Residue-by-residue variation in a nanobody against a post-SET domain-containing protein

The target is a post-SET domain-containing protein from Actinomycetota; the sequence shown may be only one domain of it. The binder is a nanobody, a single antibody domain that reaches its target mainly through three loops, CDR1, CDR2 and CDR3. Residues are numbered sequentially along each chain.

Target sequence: MEGSARNDWLIENQQTVRSANERLQAVAAGVVPTDQLVPFLCECADGSCLGRVDMKVAEYDEIHSDRDRYSIIHDHELANGEAVIEERALFDVVSKRMNQAV
Starting binder sequence: EVQLVESGGGLVQAGGSLRLSCAASGSISGFLMAGWYRQAPGKQRVVVASITSDGGTFYSNSVKGRFTISRDNAKNTVYLQMNSLKPEDTAVYYCWLLSVSLQDYWGQGTQVTVSS

The two are predicted to dock like this:
């Protein structure tokens, strides 16, 4: 048994946080200067995480145009099946799918 | 300096209702997003509901249809109307606000306890 109930809980928390960030991105786009870093919520698997990932609205939109991608603080917890696909200066980009037959 | 003052928590029986209030004391020029998180004993703190400055709302799946977030701009207050409460809703509820100046503010938390 692979602990799927616990993993489902973690995935639901990440999706809830991502939904909040998507709304934040939408309202910030109309209000803050385009070069302003916005403190988005960290999208790691730790639901108790209150950390922030700073990025521009356009950067958030670009990364999250792929629905499998999430932004997390460096070295924060990954859910099962996620991998870091890119390290940026202030955060990591993780993917739930590696686009490979594994 | 802005402080968030929460009220409306308490003890209620299952099926009952509570309304949480979160008032921002002090001057803010506006907010981008406000909302409520909750943390049940032994569980992760999670978002419950949020409202953006344009009035858009988001709810976690566990509370959709039962909870309603709203705001009163004249009073700088955000509300969470909680209906059809279940024991699973027992948690400390935290108010959160992100201002247009990109400052985060958190309330101290208010206990909601739902008995069967």
């Amino acid at each position: 048994m692979e602990g799927s109930a616990r993993n489902d809980w973690l995935i639901e928390n990440q999706q809830t946080v991502r939904s909040a960030n998507e709304r934040l991105q939408a309202v910030a786009a109309g209000v803050v200067p385009t070069d302003q870093l916005v403190p988005f919520l960290c999208e790691c698997a730790d639901g108790s995480c209150l950390g922030r990932v700073d990025m521009k609205v356009a950067e958030y939109d670009e990364i999250h145009s792929d629905r499998d991608r999430y932004s997390i603080i460096h070295d924060h917890e990954l859910a099962n099946g996620e991998a870091v696909i890119e390290e940026r200066a202030l955060f990591d980009v993780v993917s739930k799918r590696m686009n490979q037959a594994v | 300096e802005v402080q968030l003052v929460e009220s409306g928590g308490g003890l209620v029986q299952a099926g009952g209702s509570l309304r949480l209030s979160c008032a921002a004391s002090g001057s803010i020029s506006g907010f981008l997003m406000a909302g409520w998180y909750r943390q049940a004993p032994g569980k992760q703190r999670v978002v419950v509901a949020s409202i953006t400055s344009d009035g858009g709302t988001f709810y976690s799946n566990s509370v959709k249809g039962r909870f309603t977030i709203s705001r009163d701009n004249a009073k700088n207050t955000v509300y969470l109307q909680m209906n059809s409460l279940k024991p699973e809703d027992t948690a400390v509820y935290y108010c959160w606000l992100l201002s247009v100046s990109l400052q985060d503010y958190w309330g101290q938390g208010t206990q909601v306890t739902v008995s069967s």

All structures and binding outcomes here are computed, and none has been tested by experiment.

The site combines a helical face, a strand and nearby loops. Along the target's helices, Ala20, Leu24, Val27, Ala28 and Val31 offer a largely nonpolar surface, while Thr16, Ser19 and the positively charged Arg23 make its neighbourhood more polar. Pro39 and Leu41 lie on a strand, as does Arg52, a second positive charge. In the starting model, binder CDR1 lies along the nonpolar helical face, CDR2 sits near Thr16, Ser19, Arg23 and Val27, and CDR3 reaches from Leu24 to Pro39 and Arg52. Framework residues Gln44, Arg45 and Trp106 meet the loop around Gly47 and Leu50.

1. The first variant changes CDR1 of the starting design, Leu32 to Gln. Leu32 packs against target Leu24, Val27, Ala28 and Val31. In silico, this substitution should lower affinity for the target, so the starting design remains the running best. The model does not place Gln32 reliably. A likely reason for the loss is that a polar side chain suits this nonpolar surface poorly.

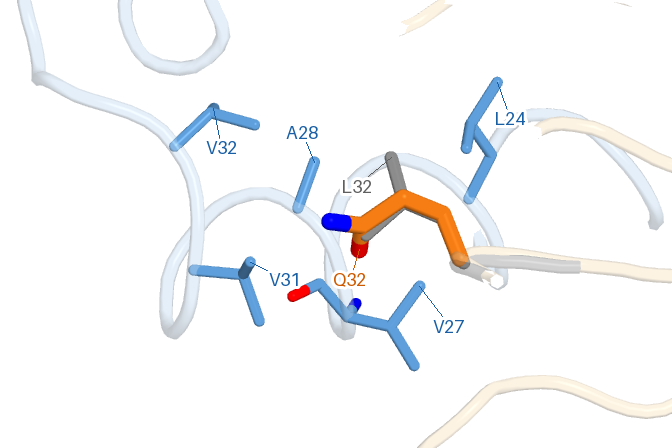
Leu32 to Gln near target Leu24, Val27, Ala28, Val31 and Val32, with the old side chain gray, the new one orange and target residues blue. In every panel, a dashed line is a polar contact in that particular model; the text counts only contacts that most of the models share.

2. The same leucine now becomes a smaller nonpolar residue, Leu32 to Val, facing the same four target residues. Carrying Val32, the modelled complex appears less stable than the running best, which stays unchanged. The position of Val32 is uncertain, but its shorter side chain probably fills less of the space beside the helix.

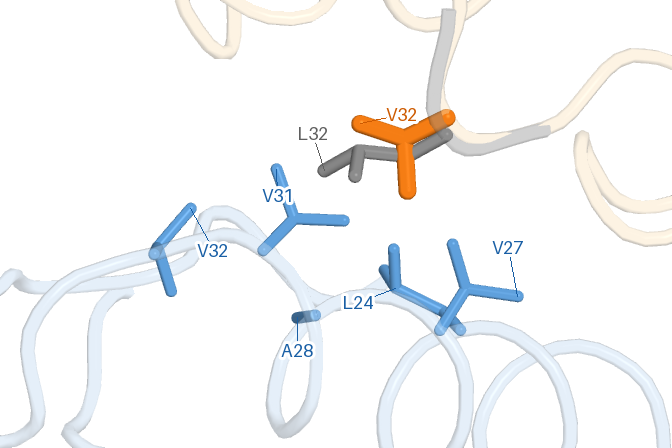
Leu32 to Val near target Leu24, Val27, Ala28, Val31 and Val32.

3. In CDR2, Ser53 to Asn enlarges a small polar residue that makes only slight contact with target Val27. The binder with Asn53 is predicted to underperform the running best, and the substitution is not kept. With no dependable placement for Asn53, the contacts do not explain the result; the added polar bulk beside a nonpolar valine may be unwelcome.

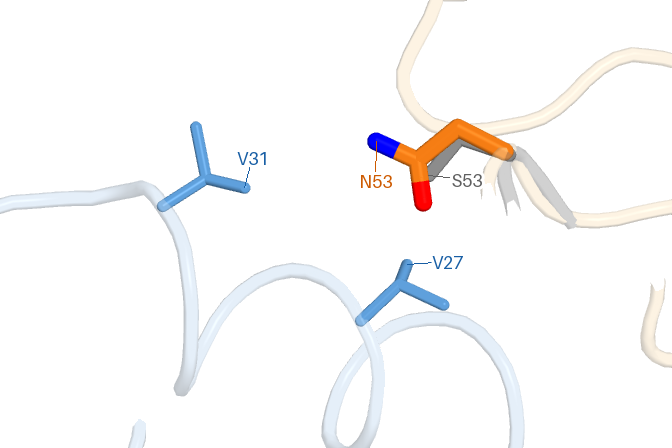
Ser53 to Asn near target Val27 and Val31.

4. Leu32 to Met returns to the CDR1 position against Leu24, Val27, Ala28 and Val31, this time with a long, flexible nonpolar side chain. According to the prediction, it makes the binder worse at holding the target, and Leu32 stays. Met32 has no well-defined position in the model. Because methionine is also nonpolar, polarity cannot be the cause; a poorer match of shape is possible.

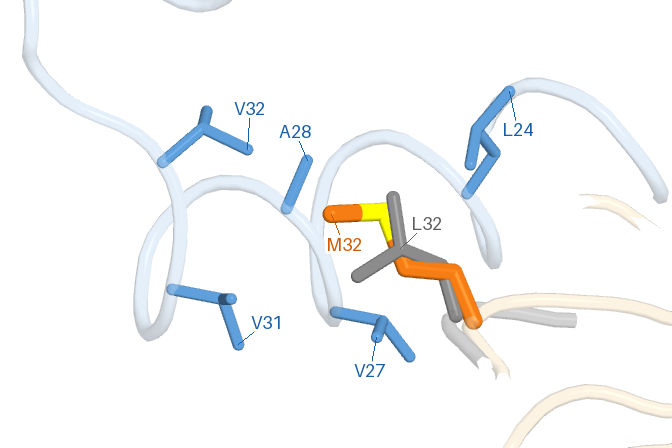
Leu32 to Met near target Leu24, Val27, Ala28, Val31 and Val32.

5. Val100 to Leu adds bulk in CDR3, where the valine packs on target Val31. In the model, this substitution renders the binder less sticky toward the target, and the running best is still the starting design. The new side chain cannot be placed with confidence. Both residues are nonpolar, so the larger size of leucine is the more likely difficulty.

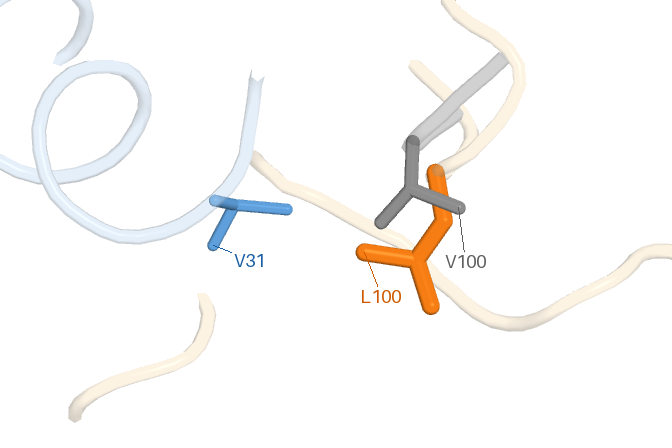
Val100 to Leu near target Val31.

6. Thr52 to Met replaces a compact CDR2 residue that packs on Arg23 and Val27 of the target. In this binder, the substitution is expected to reduce binding, and Thr52 is retained. No trustworthy contacts are available for Met52. Methionine is longer and lacks threonine's hydroxyl, and either difference could matter beside Arg23.

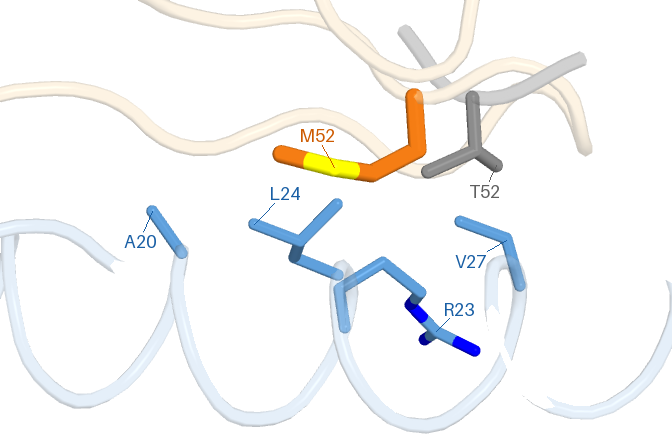
Thr52 to Met near target Ala20, Arg23, Leu24 and Val27.

7. Met33 to Glu puts a negative charge in CDR1, where methionine packs on Ala20, Arg23 and Leu24. In silico, it should not alter affinity for the target; the starting design stays in place. Glu33 keeps only a glancing contact with Leu24, while binder Leu102 gains packing on target Val32. The lost methionine contacts therefore seem to contribute little, or to be offset elsewhere.

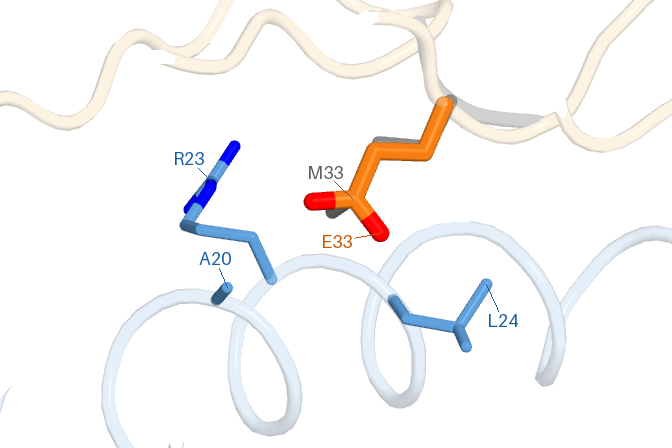
Met33 to Glu near target Ala20, Arg23 and Leu24.

8. Three substitutions come together: Asp54 to Tyr and Thr57 to Ala in CDR2, and Leu98 to Val in CDR3. Asp54 lightly touches target Val27, Thr57 has no lasting contact, and Leu98 packs on Leu24. Carrying all three, the modelled complex appears less stable than the running best, and none is kept. Their new positions are unsettled, so the loss cannot be assigned to any one of them.

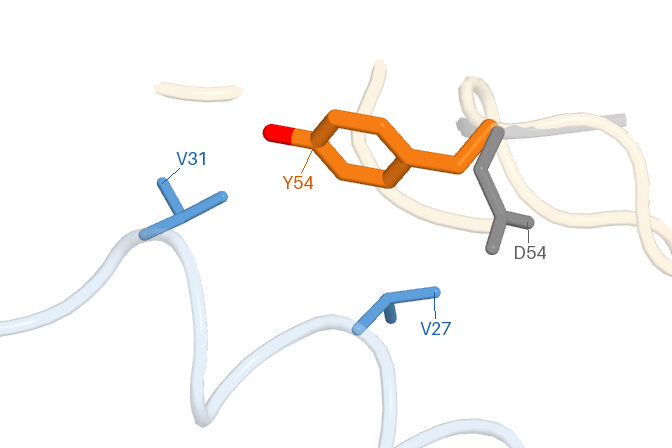
Asp54 to Tyr near target Val27 and Val31.

9. Another triple variant combines Met33 to Phe, Thr52 to Val and Val100 to Leu. The original residues pack respectively on Ala20, Arg23 and Leu24; on Arg23 and Val27; and on Val31. The binder with these substitutions is predicted to underperform the running best, which does not change. None of the three new side chains is placed securely. Val100 to Leu is also unfavorable alone, but the shares of the other two remain unresolved here.

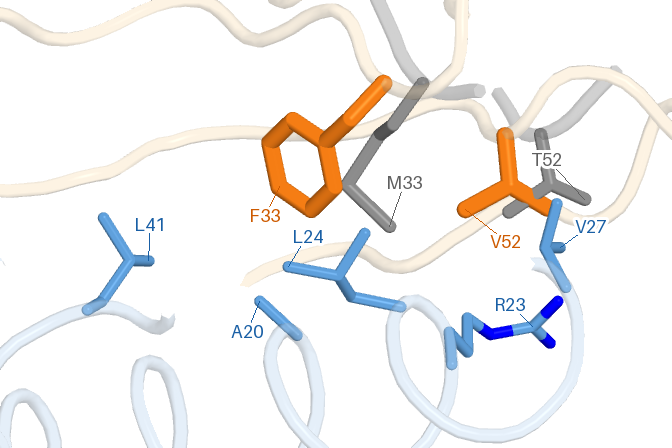
Met33 to Phe and Thr52 to Val near target Ala20, Arg23, Leu24, Val27 and Leu41.

10. Ser101 to Gly removes a small polar side chain from CDR3, at a position without a steady target contact. According to the prediction, it makes the binder no better or worse at holding the target, and Ser101 remains. Gly101 makes no steady contact either, which fits the neutral result.

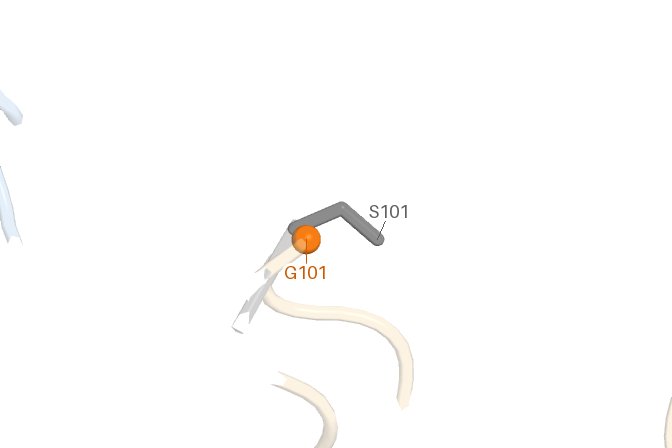
Ser101 to Gly, with no target residue close enough to be drawn.

11. Met33 to Phe is now made alone, with an aromatic ring replacing the methionine that packs on Ala20, Arg23 and Leu24. In the model, it renders the binder less sticky toward the target, and Met33 stays. Phe33 has no reliable placement. Its rigid ring may fit this spot less easily than flexible methionine does.

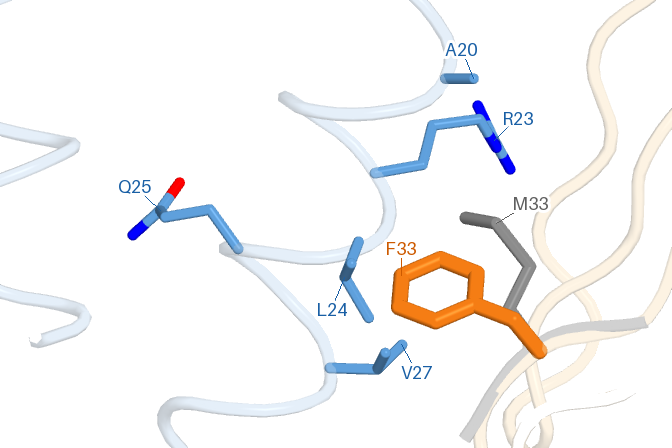
Met33 to Phe near target Ala20, Arg23, Leu24, Gln25 and Val27.

12. Phe58 to Glu exchanges a CDR2 aromatic ring for a negative charge. Phe58 packs on target Thr16, Ser19 and Arg23. In this binder, the substitution is expected to boost binding, and the variant becomes the running best. Glu58 gives up Thr16 but keeps Ser19 and Arg23, adding a salt bridge with Arg23; Leu98 also gains packing on Pro39. The attraction between opposite charges is a plausible source of the gain.

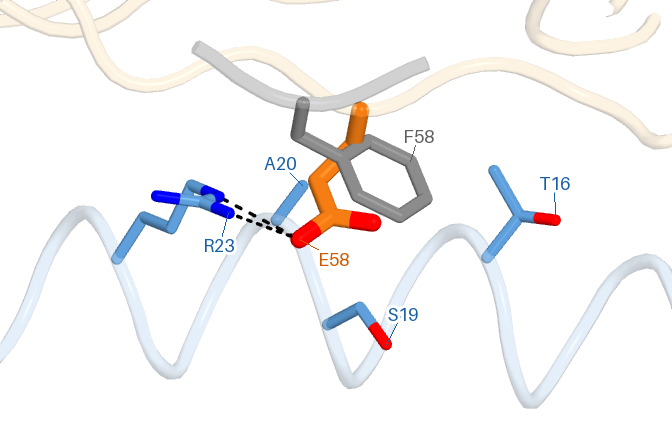
Phe58 to Glu near target Thr16, Ser19, Ala20 and Arg23.

13. Starting from the Glu58 design, this variant combines Met33 to Phe, Glu58 to Asp and Ser101 to Asp. Met33 packs on Ala20 and Leu24, Glu58 holds Arg23 by a salt bridge and touches Ser19, and Ser101 has no steady contact. In silico, the combination should lower affinity for the target, so the Glu58 design stands. Phe33 keeps both methionine contacts, and Asp101 reaches nothing steadily. Asp58 hydrogen-bonds to Ser19 but loses Arg23, perhaps because its side chain is shorter. The separate contributions are unknown.

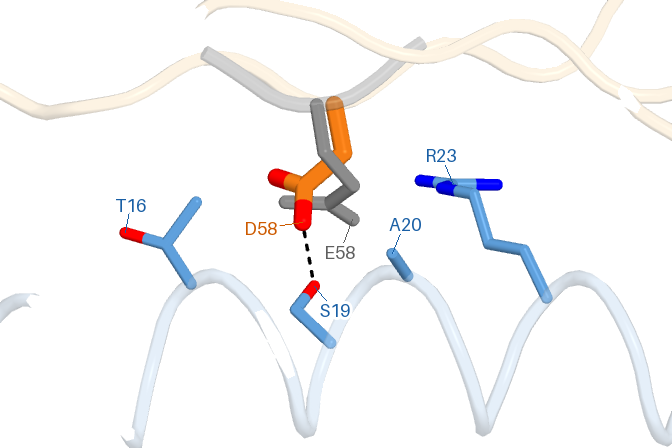
Glu58 to Asp near target Thr16, Ser19, Ala20 and Arg23.

14. Asp54 to Leu replaces a charged CDR2 residue that packs on target Val27. Carrying Leu54, the modelled complex appears less stable than the running best, and Asp54 is kept. Leu54 still packs on Val27. Met33 gains Arg23, Leu32 loses Ala28, and Asn61 trades a side-chain hydrogen bond to Glu12 for one from its backbone. These mixed changes do not clearly explain the loss.

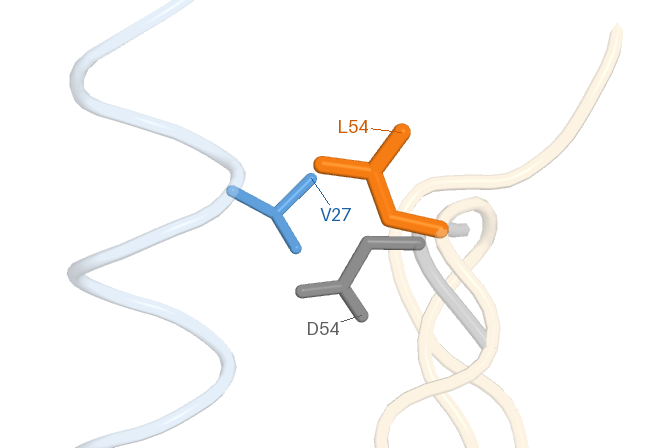
Asp54 to Leu near target Val27.

15. In CDR3, Asp104 to Tyr removes a salt bridge with target Arg52 and introduces an aromatic ring. The binder with Tyr104 is predicted to outbind the running best and replaces it, with Glu58 still present. Tyr104 hydrogen-bonds to the backbone of Pro39 and packs on Pro39, Leu41 and Arg52. Val47 gains a backbone hydrogen bond to Asn13, though Leu98 loses Pro39. The broader contact of tyrosine probably more than repays the lost salt bridge.

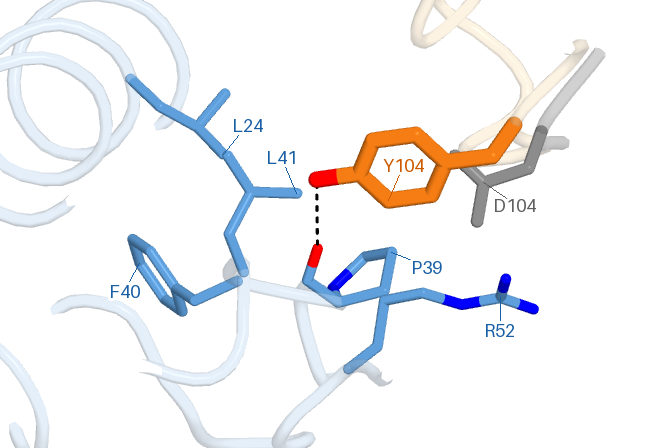
Asp104 to Tyr near target Leu24, Pro39, Phe40, Leu41 and Arg52.

16. Tyr104 to Arg tests a long, positively charged side chain in place of the tyrosine that touches Pro39, Leu41 and Arg52. According to the prediction, it makes the binder worse at holding the target, and Tyr104 stays. Arg104 hydrogen-bonds to the backbone of Leu50 and Gly51 and packs on Arg52, but leaves Pro39 and Leu41. Losing that nonpolar contact while placing like charges together is a likely drawback.

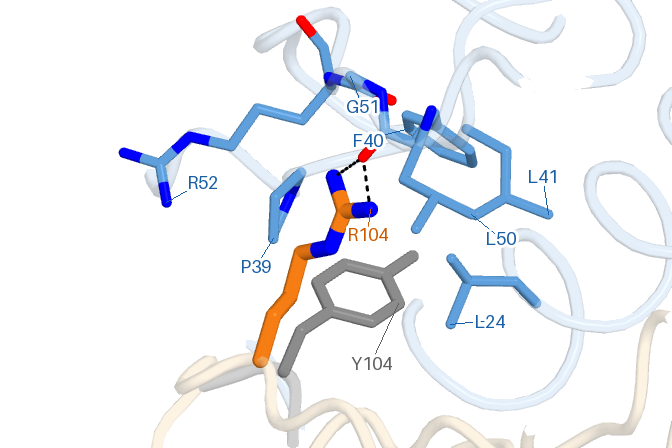
Tyr104 to Arg near target Leu24, Pro39, Phe40, Leu41, Leu50, Gly51 and Arg52.

17. Gln103 to Glu adds a negative charge beside Tyr104, at a CDR3 position with no steady target contact. In the model, it renders the binder no more or less sticky toward the target, and the running best is unchanged. Glu103 also lacks a steady contact. Leu32 no longer packs on Val27, a loss without a visible net cost.

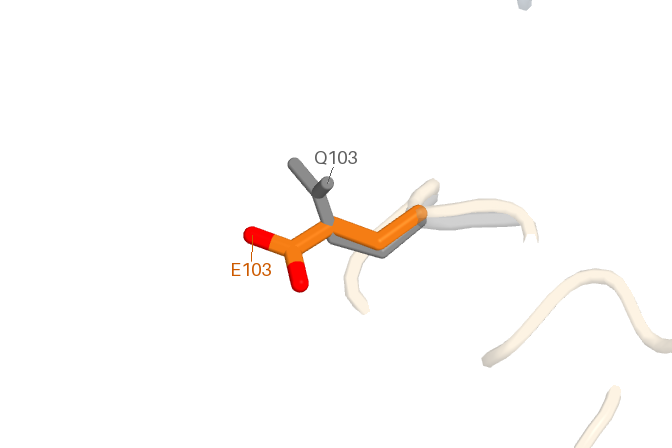
Gln103 to Glu, with no target residue close enough to be drawn.

18. This variant joins Met33 to Gln, Glu58 to Phe and Val100 to Leu in the Tyr104 design. Met33 packs on Ala20, Leu24 and Leu41; Glu58 touches Ser19 and Arg23 and forms a salt bridge with Arg23; Val100 has no steady contact. In this binder, the combination is expected to boost binding, and it becomes the running best. Gln33 hydrogen-bonds to the backbone of Ala20, Phe58 packs on Thr16 and Ser19, and Leu100 grazes Val31. Arg45 gains hydrogen bonds at Gly47 and Cys49. The gain belongs to the combination, since no single substitution is isolated.

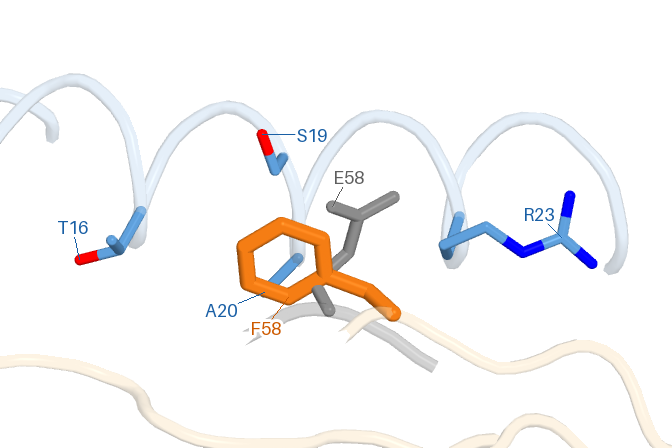
Glu58 to Phe near target Thr16, Ser19, Ala20 and Arg23.

The overall best is this last variant, predicted to bind far better than the starting design. It differs from the start by Gln33, Leu100 and Tyr104, with Phe58 restored.

Final binder sequence: EVQLVESGGGLVQAGGSLRLSCAASGSISGFLQAGWYRQAPGKQRVVVASITSDGGTFYSNSVKGRFTISRDNAKNTVYLQMNSLKPEDTAVYYCWLLSLSLQYYWGQGTQVTVSS

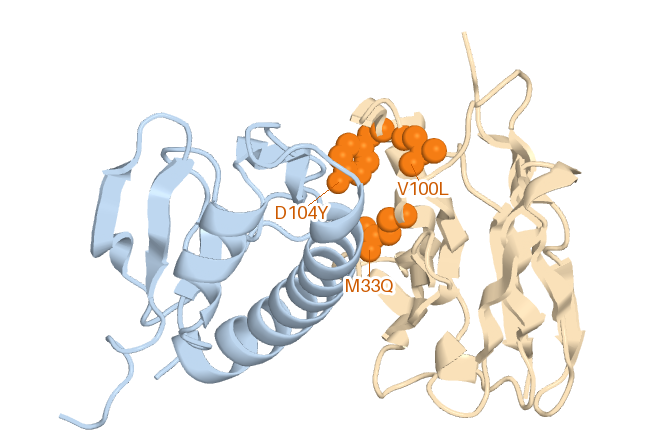
The whole final complex, with the target pale blue, the binder pale orange, and the side chains that differ from the start, Gln33, Leu100 and Tyr104, as orange spheres.

What this target wants from a binder, as far as the predictions show, is a nonpolar CDR1 contact on the helix, a CDR2 suited to Arg23 and its neighbours, and an aromatic CDR3 contact near Pro39. At position 32 they favor leucine over glutamine, valine and methionine, so nonpolar character alone is not enough. Position 33 accepts glutamate without a clear change and glutamine within a favorable combination, while phenylalanine is unfavorable when tested alone.

In CDR2, the predictions favor keeping Thr52 and Asp54. In the final model both engage Arg23, Thr52 by a hydrogen bond and Asp54 by a salt bridge. Position 58 can work with glutamate, which pairs with Arg23, or with phenylalanine, which packs on Thr16 and Ser19; the better choice seems to depend on the surrounding residues. Asparagine at position 53 is best avoided.

In CDR3, Tyr104 is favored over both aspartate and arginine, making a broad contact with Pro39, Leu41 and Arg52. Leucine at position 100 is unfavorable in the starting design but present in the final combination, so it should be judged in context. Positions 101 and 103 lack steady contacts, and the single substitutions tried there change little. Framework residues Gln44, Arg45 and Trp106 also support the modelled interface around Gly47 to Leu50; they are never varied here, so keeping them is a cautious choice rather than a tested lesson.